# Side-chain swaps in an antibody Fv against a HicB-like antitoxin

The target, a HicB-like antitoxin domain-containing protein from Pseudomonadota: MFYPIVIHQEGDSAYGVTVPDLPGCFSAGDSLNKALINAKKAIKLHIESLLEDGESIPEGCELSRYTDDPKYSDGLWHIVEV

The starting antibody Fv: VH: QVQLQQSDAELVKPGASVKISCKASGYTFTDDVMHWAKQKPEQGLEWIGYINPSNGKIKYNEKFKGKATLTADKSSSTAYMQLNSLTSEDSAVYFCKRGLYGHWGQGTTLTVSS VL: DIQMTQSPASLSVSVGETVTITCRASENIKERLAWYQQKQGKSPQLLVYAADIRADGVPSRFSGSGSGTQYSLKINSLQSEDFGSYYCQHLGRSNPTFGGGTRLEIK

The two are predicted to dock like this:
Amino acid sequence: MFYPIVIHQEGDSAYGVTVPDLPGCFSAGDSLNKALINAKKAIKLHIESLLEDGESIPEGCELSRYTDDPKYSDGLWHIVEV
Amino acid sequence: QVQLQQSDAELVKPGASVKISCKASGYTFTDDVMHWAKQKPEQGLEWIGYINPSNGKIKYNEKFKGKATLTADKSSSTAYMQLNSLTSEDSAVYFCKRGLYGHWGQGTTLTVSS
Amino acid sequence: DIQMTQSPASLSVSVGETVTITCRASENIKERLAWYQQKQGKSPQLLVYAADIRADGVPSRFSGSGSGTQYSLKINSLQSEDFGSYYCQHLGRSNPTFGGGTRLEIK
């Protein structure tokens, strides 16, 4: 499964990660590579939690759905496979 | 910014009921479950249950079944917890919390006095 | 239910010291664990989730580790603002449980 993620950083802080298709799923890392690795783990944990509750798992949308959304402006986009 | 604003402190008599509110802002209320927790001095944190505002699904800690009733109002983005048949053991701070590890409300102090 | 056993219950330490707090689960929780800091009169605040992922804005002196049934929170070079209570939580949606807490005090 693939999910777009948006990475942001304020100043010299850690990298924050939002997963638009999985509301309530967040990640962070001290480097870009760590933020990406941590995002995979956070997404897996979120999906396992949904399955535990018998909930449907949202599919990842195409990145183009989000790139013009002002809510995610100033972010760096990646696609993560889980 | 995500904010969970809880109702004010309550002072109530034994045997009464109380309804604590938790108004959500900064995210779409129906996108995540709302958890509730109890904290007594010196006893730490206890999970009470959650409600899923999107479909009304509720799960309770067995210890709190019959004590707590969880509801949600999508139109006001507000979750509620009613506590029934209050005793001094119910005196505590109660928190709402978004999702598994999300933001916490500021807490609502309940004092049940004889 | 999954039981979370947290130790120590309290700890008296000085600024600049390194502290390790542990949390043992009654069964394998597959790194589904969070750590929270709670200062007197305040709400808990997330430090770490998924056992080792530091939350955004949390100083790098905090680190989580562990797998299976054994988990730890390490605080390097304690600062005066780090004193307070710490809790672990199992991240099960239908069965989340908290550890008993650790009160971290100034020596």

The site combines a helical surface running from N38 to D53, strands carrying G16, F26 and S27, and nearby loops. Its charged residues include the basic K41 and the acidic D30, E48, E52, D53 and E55.

Antibody residues take the prefix H: (heavy) or L: (light) and are numbered sequentially along each chain. Residues without a prefix belong to the target. Each variant is compared with the baseline, the best design so far. All structures here are computed, so every binding effect is a prediction, not a measurement.

Variant 1. L:R93→L replaces a CDR-L3 arginine that lies against S49 and D53 and forms a salt bridge with D53. The swap likely disfavors complex formation strongly and is dropped. No reliable pose emerges, so the cause is uncertain, but this starting interface may depend on the charge pair.

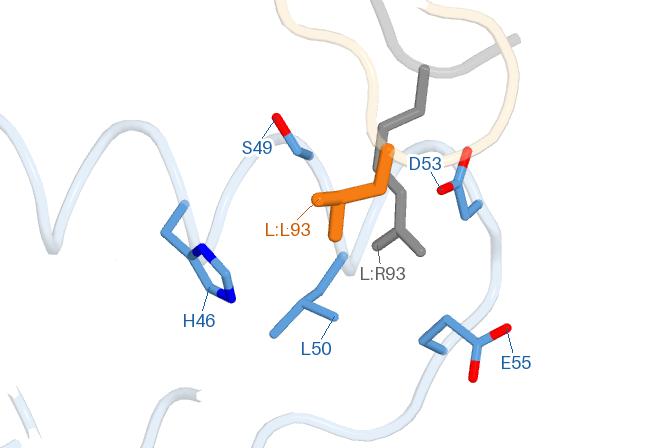
L:R93→L near S49, L50 and D53, with the old side chain in gray, the new one in orange and target residues in blue. Throughout, dashed lines are the polar contacts of just the one model drawn; the text counts only contacts that most of the models share.

Variant 2. L:I53→N + L:S94→K changes a CDR-L2 isoleucine resting on N38 and K41 and a CDR-L3 serine that grazes D53. The predicted consequence for binding is a large loss, and the baseline stands. The model finds no convincing placement. Losing the isoleucine's nonpolar surface could matter, but the two swaps cannot be separated.

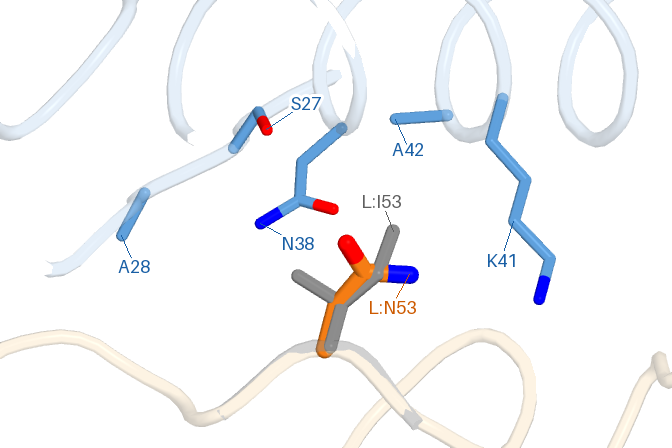
L:I53→N near N38 and K41, with the variant overlaid on the earlier pose.

Variant 3. L:D56→Q + L:G92→R alters a CDR-L2 aspartate that skims A14, G16 and A28 and a CDR-L3 glycine just within reach of E52. Versus the baseline, the pair is predicted to bind better, and both swaps carry forward. L:Q56 settles against G16, L:R92 still only brushes E52, and L:R32 gains a salt bridge with E48. A neutral amide may suit the strand, and added positive charge the acidic helix, though neither can take the credit alone.

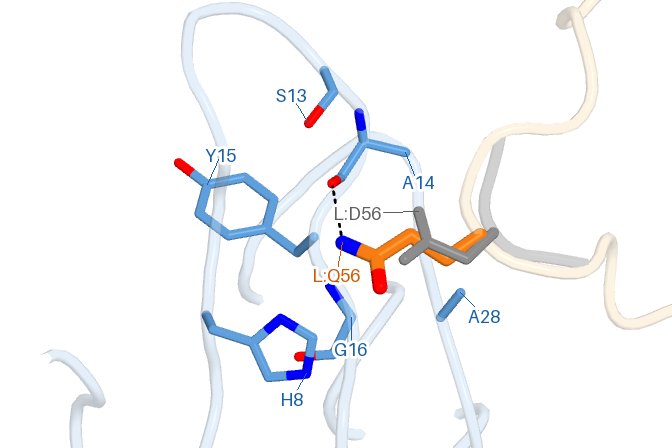
L:D56→Q beside A14, Y15, G16 and A28.

Variant 4. L:I53→Y puts an aromatic ring in place of the isoleucine against N38 and K41. This binder is expected to hold the target far more loosely and is discarded. No dependable pose results. The ring may be too bulky for a spot that accommodates a compact, branched side chain.

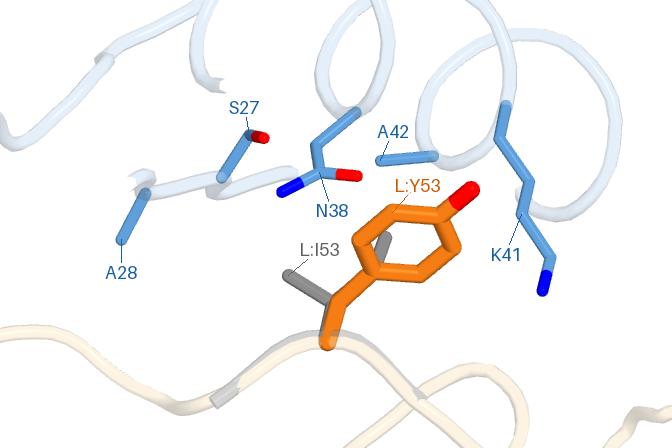
L:I53→Y near N38 and K41, superimposed on the earlier pose.

Variant 5. H:N52→K replaces a CDR-H2 asparagine that hydrogen-bonds to E55. In short, binding is likely about the same, so the asparagine stays. The lysine lies against E55 and makes a salt bridge with it. One polar contact has replaced another, and the charge pair may barely repay the cost of shedding water and fixing a flexible side chain.

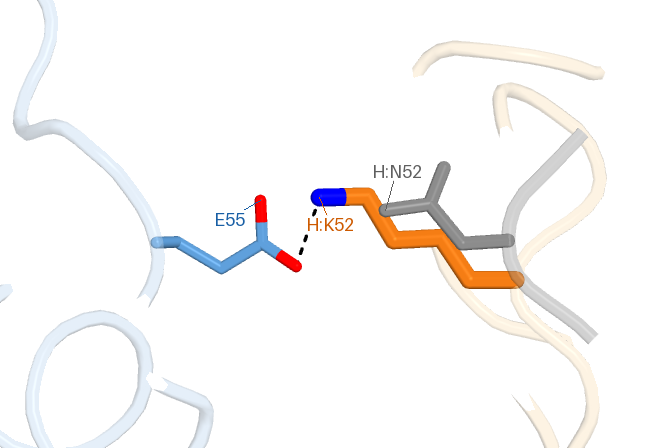
H:N52→K next to E55.

Variant 6. L:Q56→D + L:R93→Y reverts the glutamine against G16 and replaces an arginine that bridges to D53 and hydrogen-bonds to E52 through the backbone. Together they likely disfavor complex formation, and neither is kept. L:D56 only skims its neighbors, while L:Y93 covers S49, L50 and D53 and makes a backbone hydrogen bond to D53. H:Y50 and H:K57 pick up E55 and L:S94 bonds to D53, but the salt bridges from positions L:93 and L:32 to D53 and E48 disappear. The new contacts apparently fall short, though either swap could be responsible.

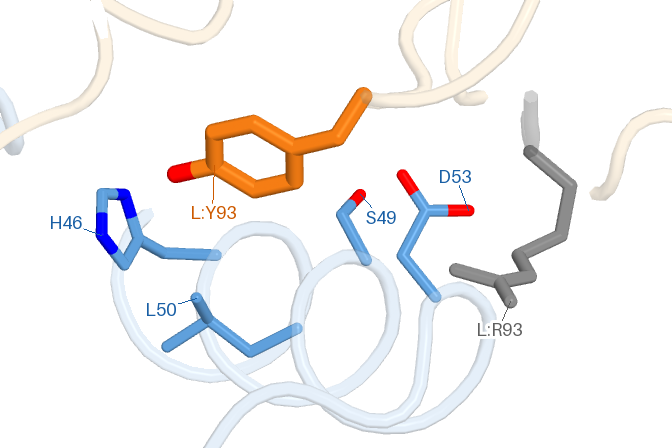
L:R93→Y near S49, L50 and D53, with the old binder overlaid on the new pose.

Variant 7. L:D52→E lengthens the CDR-L2 aspartate that pairs with K41. The computed effect on binding is a loss, so aspartate remains. Glutamate makes the same salt bridge, which leaves the result unexplained by contacts. Its extra methylene might add strain or flexibility.

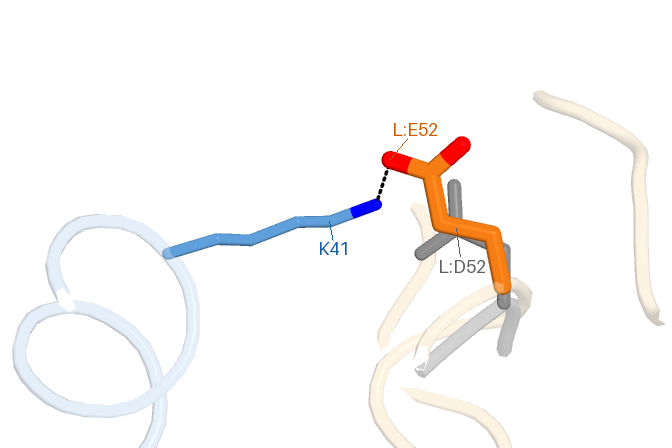
L:D52→E facing K41.

Variant 8. L:Y49→K changes a framework tyrosine that rests on F26 and hydrogen-bonds to the backbone of F26 and S27. Compared with the baseline, it is predicted to bind about equally well and is not adopted. Lysine keeps the packing and the bond to F26 but loses the bond to S27. Elsewhere, H:K57 pairs with E55 as H:N52 lets go. A long side chain with a polar tip seems able to do much the same job as tyrosine.

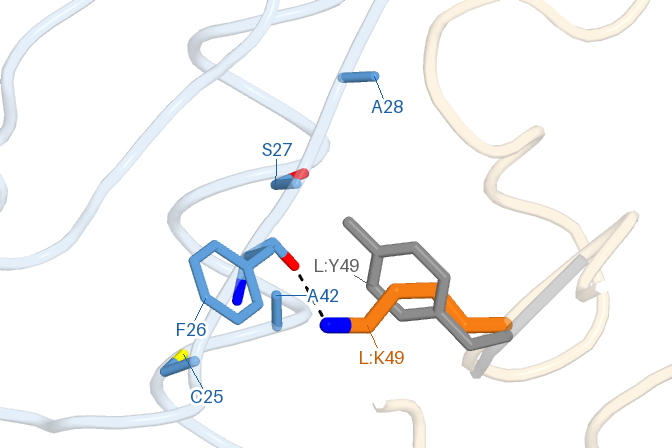
L:Y49→K beside F26 and S27.

Variant 9. H:D32→S replaces a CDR-H1 aspartate that makes only glancing contact with P23 and G24. The variant is expected to bind far more weakly, leaving the baseline in place. It yields no trustworthy pose, and such faint contacts do not explain why. The aspartate may help shape the antibody's own loops.

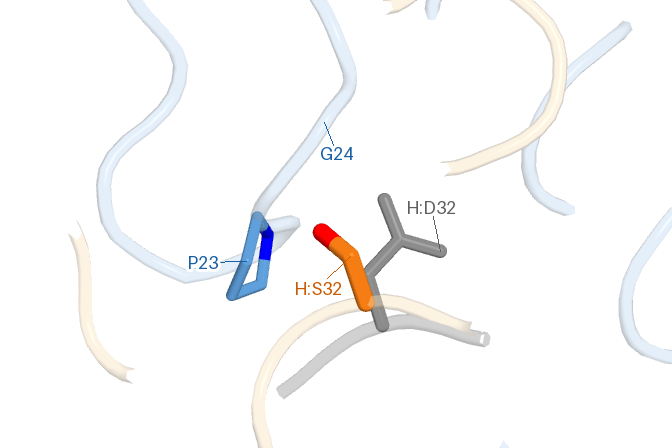
H:D32→S near P23 and G24, with the variant placed on the earlier pose.

Variant 10. L:Y49→F removes the hydroxyl from the tyrosine that sits on F26 and bonds to the F26 and S27 backbone. The upshot is likely much better binding, and this becomes the baseline. The ring packs against F26 and S27, while H:Y101 in CDR-H3 now hydrogen-bonds to the F26 backbone. Tyrosine and lysine both engaged that backbone themselves, so a nonpolar ring may free it for a better-placed partner.

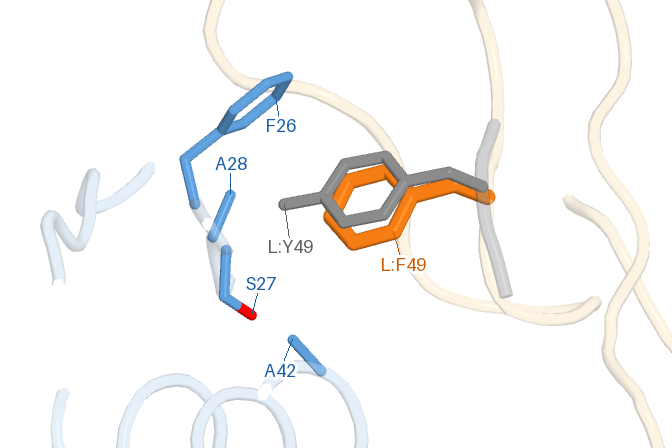
L:Y49→F beside F26, S27, A28 and A42.

Variant 11. L:R32→L swaps out a CDR-L1 arginine that lies along L45 and pairs with E52. This likely disfavors complex formation by a wide margin, and the arginine is retained. Leucine still meets L45 but cannot form the salt bridge. The hydrogen bonds from H:Y50 to D53 and H:Y101 to F26 vanish too, as does the packing of L:A50 on K41. The charge pair appears to steady the wider interface.

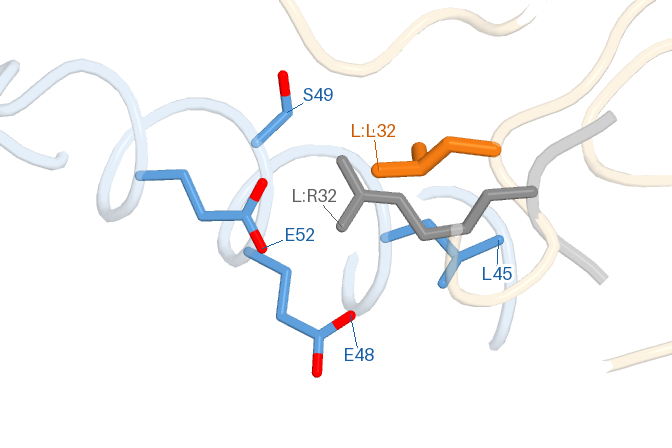
L:R32→L among L45, E48, S49 and E52.

Variant 12. L:R93→A truncates the arginine, which now covers S49, L50 and D53 and still pairs with D53. The modeled result is a loss of binding, so the baseline holds. Alanine offers just a backbone hydrogen bond to E52. L:R32 gains contact with S49, but H:Y101 loses its bond to F26. A methyl group is probably too small to cover this end of the helix.

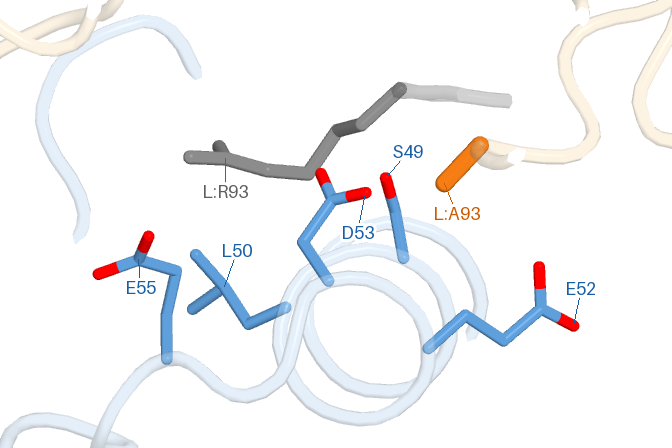
L:R93→A near S49, L50, E52 and D53.

Variant 13. L:R93→Y, this time alone, replaces the same arginine over S49, L50 and D53. Against the baseline, it is predicted to bind about as well and is not carried forward. Tyrosine covers all three residues without a salt bridge. In this background, packing seems able to stand in for charge.

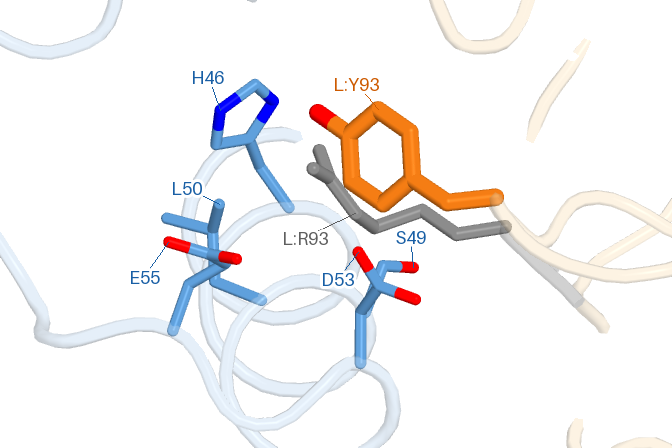
L:R93→Y beside S49, L50 and D53.

Variant 14. L:I53→T puts a smaller, polar side chain where isoleucine meets N38 and K41. The expected grip on the target is much looser, and isoleucine stays. Threonine reaches only N38. L:E31 loses its packing and salt bridge with K41, and L:R93 its bridge to D53. Together with the asparagine and tyrosine variants, this suggests that isoleucine has the size and nonpolar surface to hold K41 near its acidic partners.

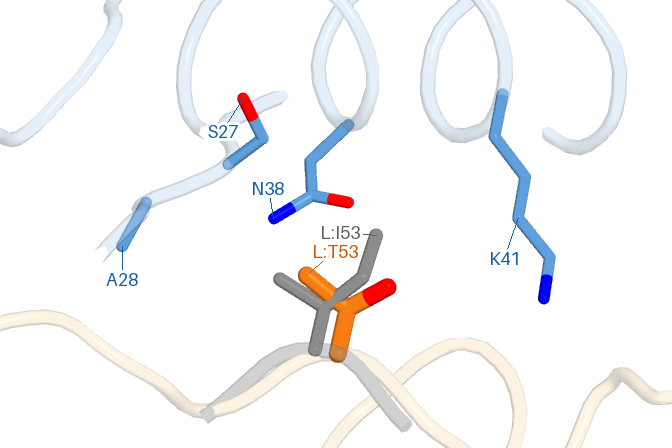
L:I53→T next to N38 and K41.

Variant 15. H:D31→F + L:Q56→N changes a CDR-H1 aspartate resting on P23 and a glutamine that lies on Y15 and G16 and bonds to the A14 backbone. In brief, binding is likely far worse, and both swaps are dropped. The pose shifts: H:F31 meets T18, P20, Y66 and Y72, neighboring heavy-chain residues bond to D69, K71 and Y72, and L:N56 touches A14 and bonds to the Y15 backbone. Hydrogen bonds from H:Y50 and H:K57 to D53, and from H:Y101 to F26, are lost. The new patch seems a poor trade for those anchors, though neither swap is isolated.

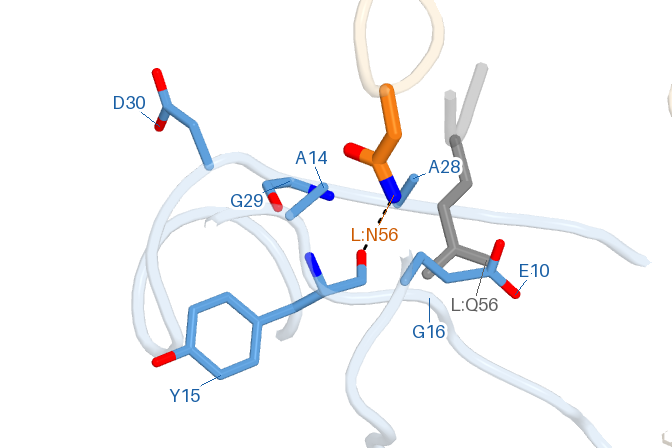
L:Q56→N near A14, Y15 and G16.

Variant 16. L:R93→L repeats the first swap on the current baseline, where the arginine covers S49, L50 and D53 and pairs with D53. It likely favors complex formation and is kept. Leucine packs against the same three residues without the salt bridge, and it may fit more snugly than tyrosine while covering more than alanine. The reversal from variant 1 suggests that the swaps adopted since then have made the charge pair dispensable.

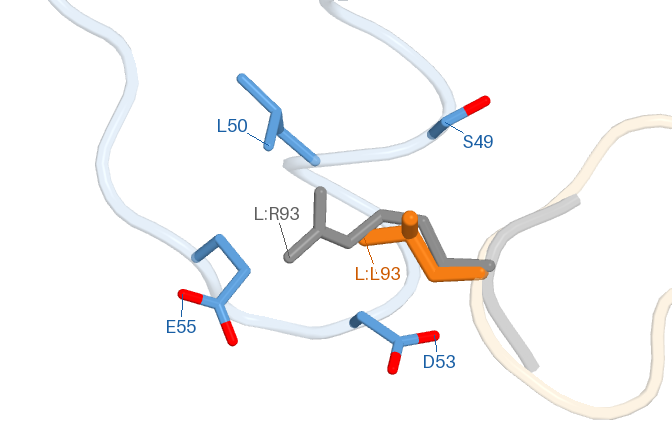
L:R93→L beside S49, L50, D53 and E55.

The best design overall carries L:Y49→F + L:D56→Q + L:G92→R + L:R93→L. It is predicted to bind far better than the start, with a confidently modeled interface.

Final sequence: VH: QVQLQQSDAELVKPGASVKISCKASGYTFTDDVMHWAKQKPEQGLEWIGYINPSNGKIKYNEKFKGKATLTADKSSSTAYMQLNSLTSEDSAVYFCKRGLYGHWGQGTTLTVSS VL: DIQMTQSPASLSVSVGETVTITCRASENIKERLAWYQQKQGKSPQLLVFAADIRAQGVPSRFSGSGSGTQYSLKINSLQSEDFGSYYCQHLRLSNPTFGGGTRLEIK

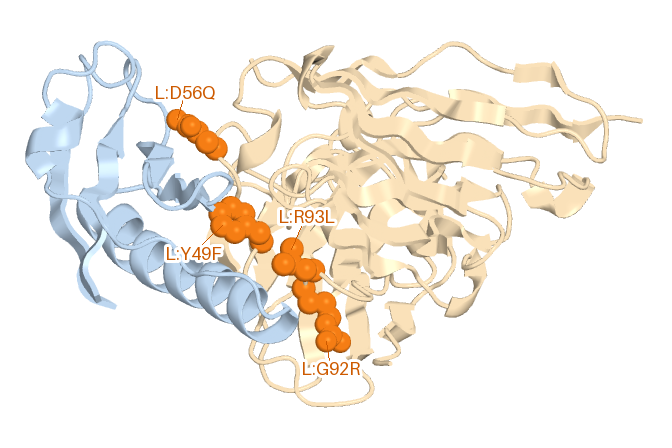
The final complex, with the target in pale blue, the binder in pale orange and side chains that differ from the start as orange spheres.

For this target, the predictions favor nonpolar packing bordered by complementary charges. K41 is best met by isoleucine at L:53, flanked by the acidic L:E31 and the short L:D52. Farther along the helix, L:R32 supplies both packing on L45 and a positive charge for E52, which L:R92 also engages in the final model. A leucine at L:93 suits S49, L50 and D53, but only with the other adopted swaps in place. On the strands, the models prefer a nonpolar ring at L:49, with H:Y101 bonding to the F26 backbone, and the best designs have glutamine at L:56. H:Y50, H:N52 and H:K57 provide polar contacts to D53 and E55, while L:R54 pairs with D30.

The predictions argue against polar or bulky replacements at L:53, losing the charge at L:32, lengthening L:D52, shrinking L:93 to alanine and replacing H:D32 with serine. They also show that a swap set aside early can be worth retesting once the surrounding interface has changed.